# A nanobody against a SnoaL-like domain, mutation by mutation

The nanobody covers a mixed surface on its target, a SnoaL-like domain-containing protein. Strands supply aromatic and aliphatic side chains, a helix places a leucine among charged residues, and loops and a proline-rich tail add both polar groups and nonpolar rings.

Target sequence: MTRSPADLMRVNLLEVFNEPDPVRRAAVIAENYAEDVVWHEPDRVNHGRTEFVRRAAELLAETPDWAFRPAGPASGLDDIGHLGFEFGPVGRPPVVTGMDIARTDNGVIVELYTIVTEAPQP

Starting nanobody: QVQLQESGGGLVQAGGSLRLSCAASGITISRYFVAWYRQTPGKQRERIAIIDLYGDIDYVDSVKGRFTISRDDAKNTMYLQMNSLIPEDTAVYYCNLWTIDGLRKVEFWGRGTQVTVSS

All structures and outcomes here are computed, with each verdict drawn from a prediction of the interface rather than an experiment. Residues are numbered sequentially along each chain, not by an antibody scheme. Each variant is made from, and compared with, the working design, the best one so far.

## K105L

Binder Lys105, in CDR3, lies against target Glu62. With leucine in its place, the modelled interface deteriorates sharply. The nanobody has no reliable placement, so new contacts cannot be read. Losing a positive charge beside the glutamate may be responsible in this setting.

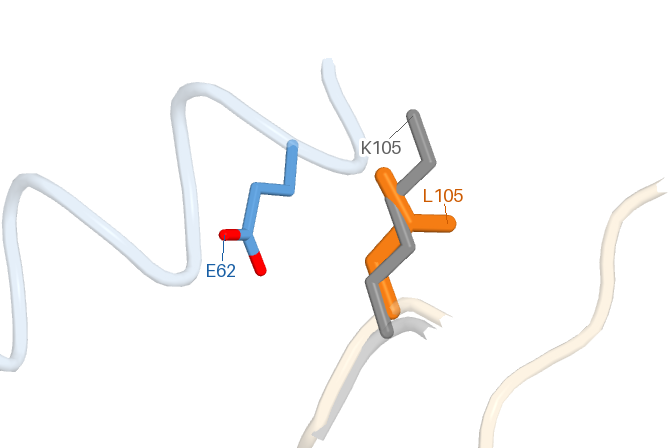
K105L beside target Glu62, with the old side chain gray, the new one orange and target residues blue. The close-ups each come from a single predicted structure, whose polar contacts are dashed; some don't hold up in repeat predictions, and the text doesn't count them.

## R104W

Binder Arg104, in CDR3, forms a salt bridge with target Asp43. Changing it to tryptophan leaves predicted binding about the same, and the mutation is not kept. The indole hydrogen-bonds to target Glu41 and rests against Arg55, Glu58, Leu59 and Glu62. These gains may be offset by losing both the salt bridge and the backbone hydrogen bond from binder Leu103 to target Arg55.

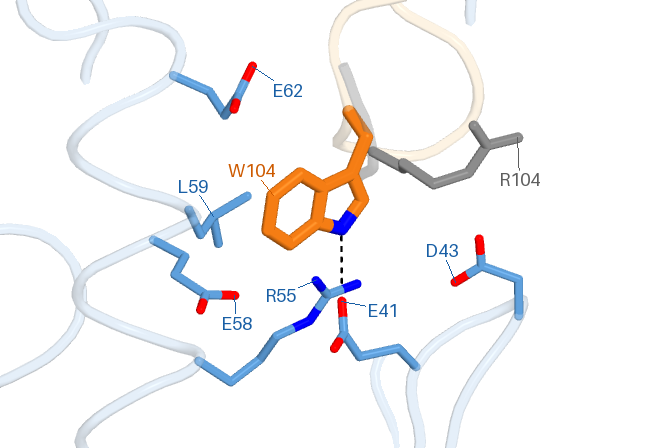
R104W with target Glu41, Asp43, Arg55, Glu58, Leu59 and Glu62.

## I100W

Tryptophan replaces binder Ile100, a CDR3 residue touching target Trp66 and Val96. The predicted effect is negative. No dependable pose emerges, perhaps because a broad, rigid ring fits poorly against these strand residues.

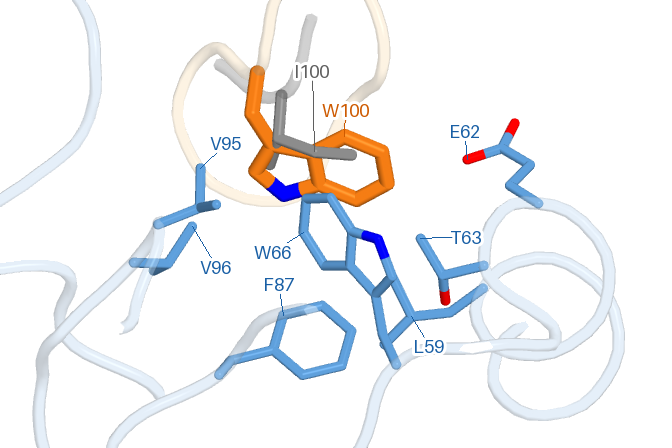
I100W amid target residues including Trp66, Phe87 and Val96.

## Y54L

In CDR2, binder Tyr54 rests on target Pro93. Leucine here is predicted to destabilize the complex greatly. The binding geometry becomes uncertain. Aromatic rings often stack well on proline, and a branched aliphatic group may be a poor substitute.

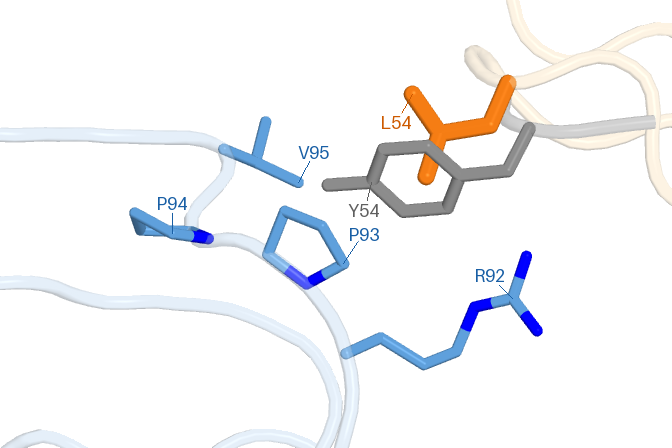
Y54L near target Arg92, Pro93, Pro94 and Val95.

## I100Y+D101N

This variant puts tyrosine at binder Ile100, which contacts target Trp66 and Val96, and asparagine at binder Asp101, which contacts target Pro122. Predicted binding is much weaker. The nanobody cannot be placed with confidence. A ring at position 100 may again fit badly, but the two mutations cannot be judged separately.

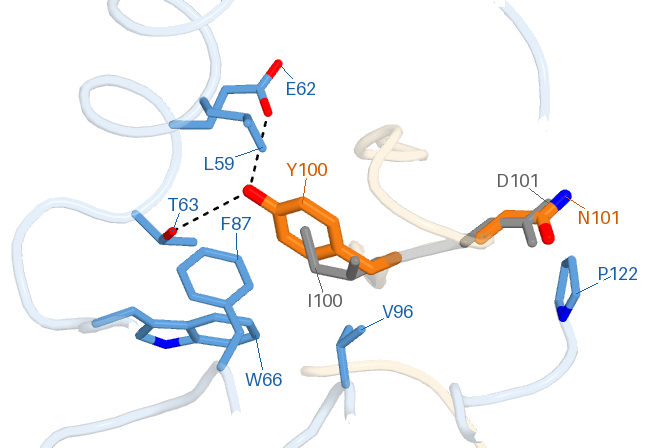
I100Y+D101N with target residues including Trp66, Val96 and Pro122.

## W98L

Binder Trp98, in CDR3, meets target Trp66. Exchanging it for leucine is expected to hurt severely. The prediction settles on no trustworthy arrangement, possibly because the target tryptophan needs an aromatic neighbour here.

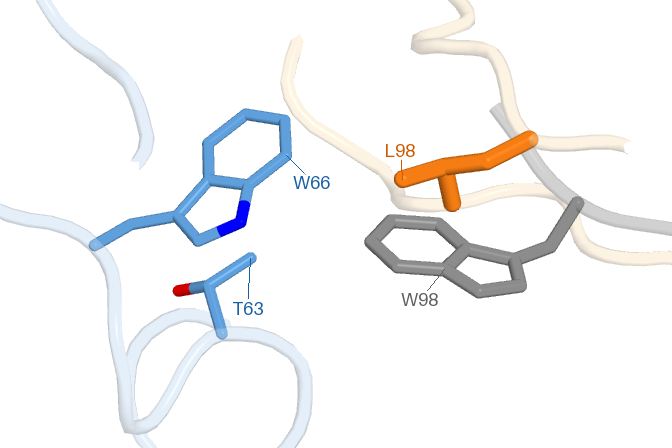
W98L beside target Thr63 and Trp66.

## R31I

Binder Arg31, in CDR1, only grazes target Pro120 and Gln121. With isoleucine, the modelled interface is essentially unchanged, and arginine stays. The new side chain lies against target Gln121 and Pro122, but this extra contact at the chain's end seems to add little.

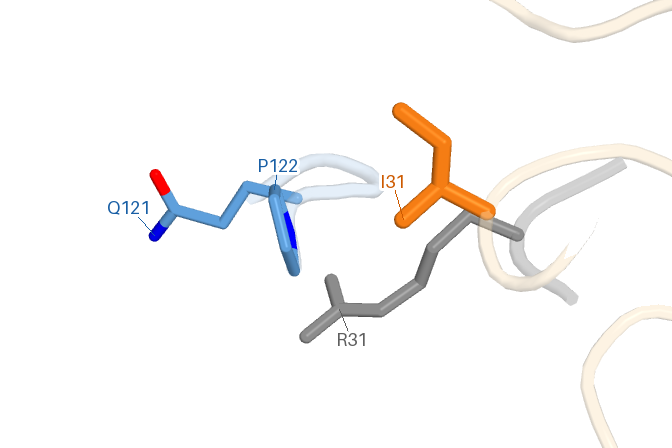
R31I beside target Gln121 and Pro122.

## L103D

Aspartate replaces binder Leu103, a CDR3 residue that nestles against target Leu59 and Thr114 while its backbone hydrogen-bonds to target Arg55. The predicted effect is strongly negative. No credible pose remains. The likely cost is stripping water from a carboxylate at a site that suits a hydrocarbon.

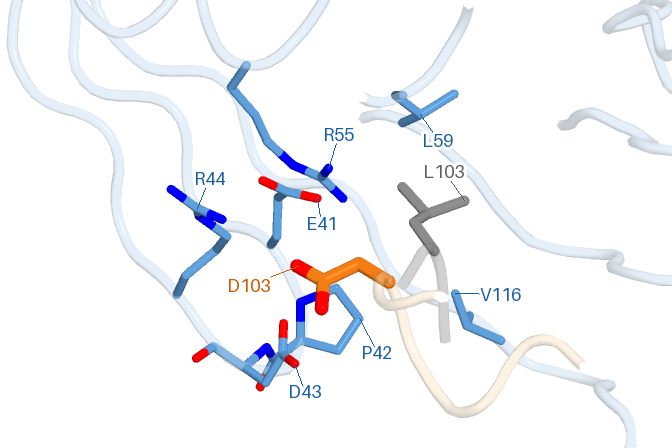
L103D, laid onto the earlier design's pose, with target residues including Glu41, Asp43, Arg55 and Leu59.

## W98F

The working design is still the starting nanobody, and its Trp98, against target Trp66, now becomes phenylalanine. The modelled interface improves, and W98F is carried forward. Phe98 only brushes target Trp66, so added contact does not explain the gain. Taken with W98L, the result suggests a preference for a compact aromatic ring.

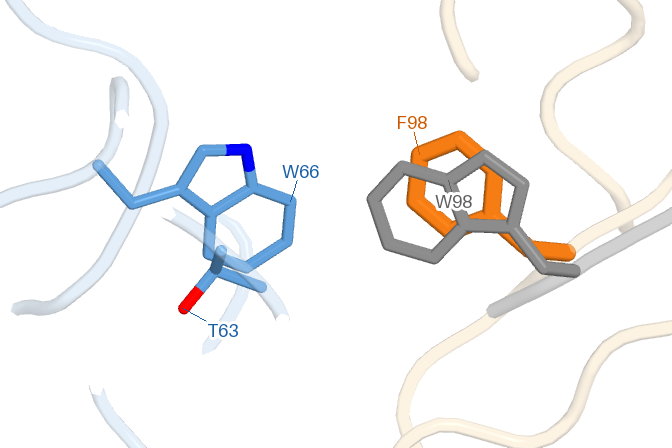
W98F beside target Thr63 and Trp66.

## G102W

Binder Gly102, in CDR3, makes glancing contact with target Pro42, Val96 and Val116. With tryptophan there, predicted binding is far weaker. The pose is unresolved; the loop may lack room for a side chain or need glycine's backbone freedom.

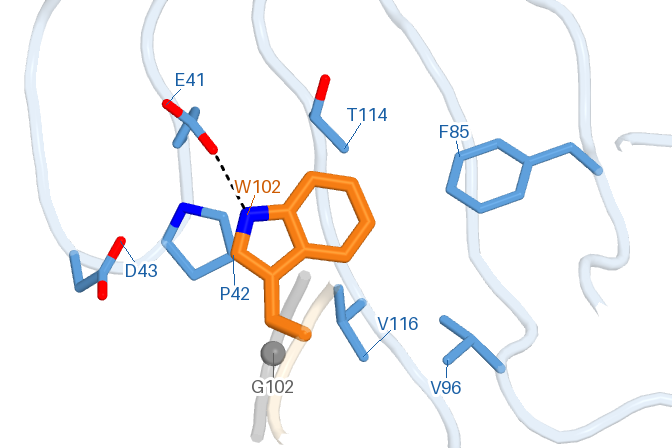
G102W among target residues including Pro42, Val96 and Val116.

## T99V

Binder Thr99, in CDR3, lightly touches target Pro120 and Pro122. Valine, which swaps its hydroxyl for a methyl, is predicted to destabilize the complex. It sits more fully against both prolines, so the contacts do not account for the loss.

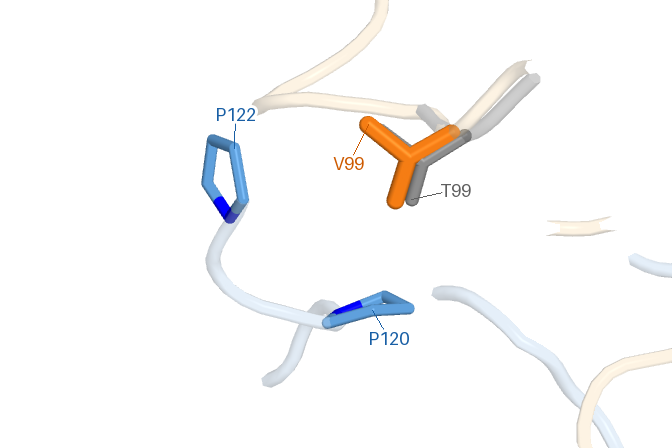
T99V beside target Pro120 and Pro122.

## I100R

Arginine takes the place of binder Ile100, next to target Trp66 and Val96. The mutation is predicted to stabilize the complex and joins the working design.

Arg100 lies against target Trp66 and Phe87, forms a salt bridge with Glu62, and hydrogen-bonds to Thr63 and the backbone of Leu59. Its flexible stem and charged tip apparently serve both the aromatic patch and its polar rim, outweighing the like charge of nearby target Arg55. Elsewhere, binder Asp56 gains packing with target Arg92, and binder Phe98 with target Thr63, while binder Lys105 loses a hydrogen bond to the backbone of target Glu62.

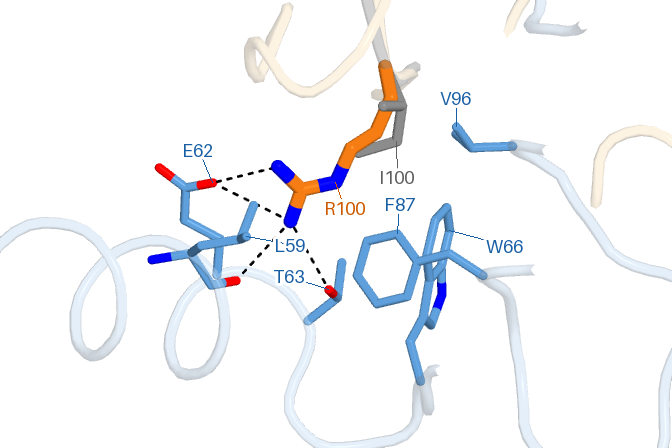
I100R with target Leu59, Glu62, Thr63, Trp66, Phe87 and Val96.

## K105L again

Binder Lys105, still against target Glu62, becomes leucine in a design that now carries W98F+I100R. Predicted binding is stronger, and the mutation is kept. Leu105 maintains the contact with Glu62, and binder Leu103 gains one with target Glu41.

The same mutation was strongly unfavorable in the starting nanobody. Plausibly, lysine is dispensable once Arg100 pairs with the glutamate and its own hydrogen bond is gone, although W98F could also contribute.

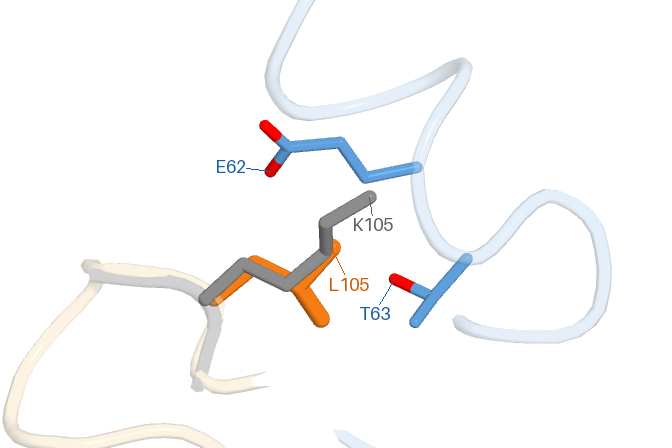
K105L beside target Glu62 and Thr63.

## Y54Q+D101S

Glutamine replaces binder Tyr54, which touches target Pro93 and hydrogen-bonds to the backbone of Pro94, and serine replaces binder Asp101, beside target Pro122. The predicted effect is positive, and both mutations are retained.

Gln54 has no persistent target contact, while Ser101 still meets Pro122, so the contacts offer no clear explanation and neither mutation can take the credit alone. Tyrosine is evidently not essential in this setting; glutamine may tolerate exposure to water better than the leucine tried earlier.

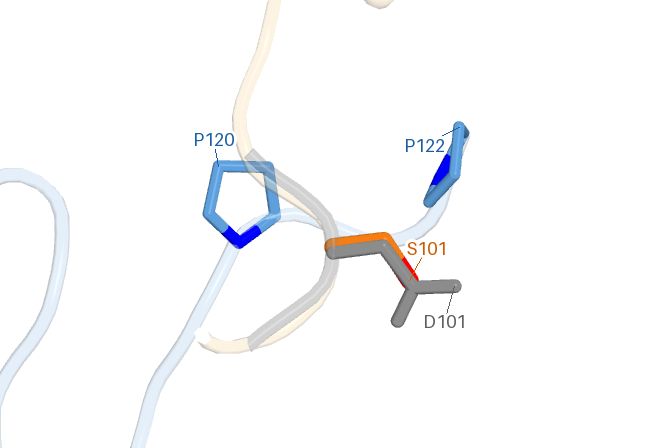
D101S beside target Pro120 and Pro122.

## G102P

Binder Gly102, now skimming target Val96, Val116 and Ala119, becomes proline. The modelled interface deteriorates greatly. The nanobody is left without a well-defined position. Proline both adds bulk and restricts the backbone, so, as with tryptophan, either crowding or loop geometry could be the cause.

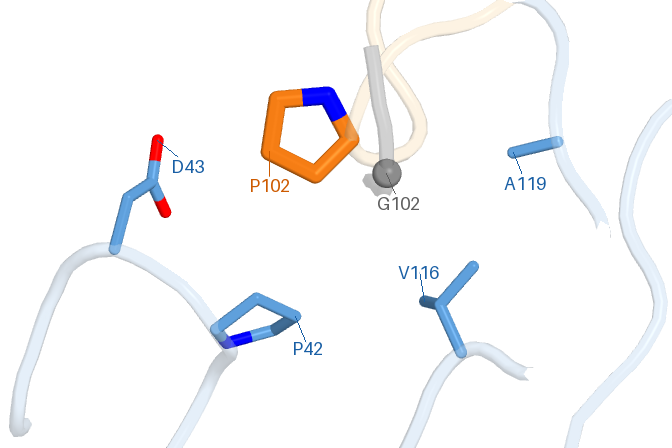
G102P with target Pro42, Asp43, Val116 and Ala119.

## Y54Q+W98F+I100R+D101S+K105L

The best design overall carries these five mutations. Its interface is modelled with confidence, and its predicted binding is far stronger than that of the starting nanobody.

Final sequence: QVQLQESGGGLVQAGGSLRLSCAASGITISRYFVAWYRQTPGKQRERIAIIDLQGDIDYVDSVKGRFTISRDDAKNTMYLQMNSLIPEDTAVYYCNLFTRSGLRLVEFWGRGTQVTVSS

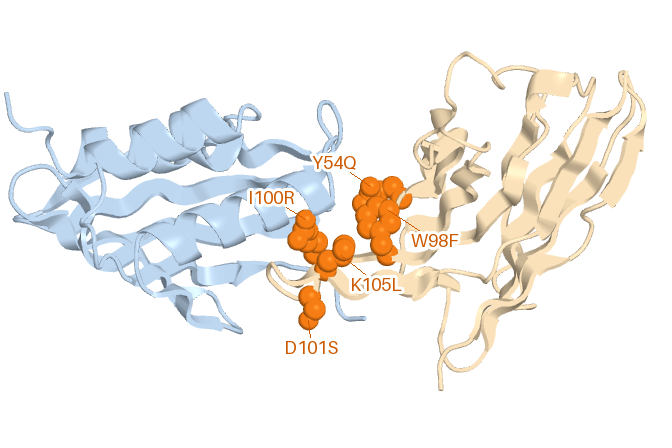
The final complex, with the target pale blue, the binder pale orange and side chains that differ from the start as orange spheres.

## What this target wants from a binder

The predictions favor an interface carried mainly by CDR3. Binder position 98 does best with a compact aromatic beside target Trp66. Position 100 favors arginine, which spans target Trp66 and Phe87 and the polar groups of Glu62 and Thr63. Position 102 favors glycine, and position 103 a hydrophobic side chain against target Leu59, Phe87 and Thr114. Leucine at 105 is expected to help only in the setting that includes Phe98 and Arg100.

Around this core, the final model pairs binder Arg104 with target Asp43, although tryptophan serves about equally in the starting design. Binder Phe33 lies on target Trp66, Pro89 and Val95, binder Asp52 and Asp56 pair with target Arg92, and binder Arg47 pairs with target Asp65; no variant probes those four positions.

The predictions disfavor bulky rings at binder position 100, tryptophan or proline at 102, aspartate at 103, leucine at 54 or 98, and valine at 99. Added nonpolar contact with the target's tail brings no predicted gain from position 31 or 99, whereas matching both the aromatic patch and its polar rim does.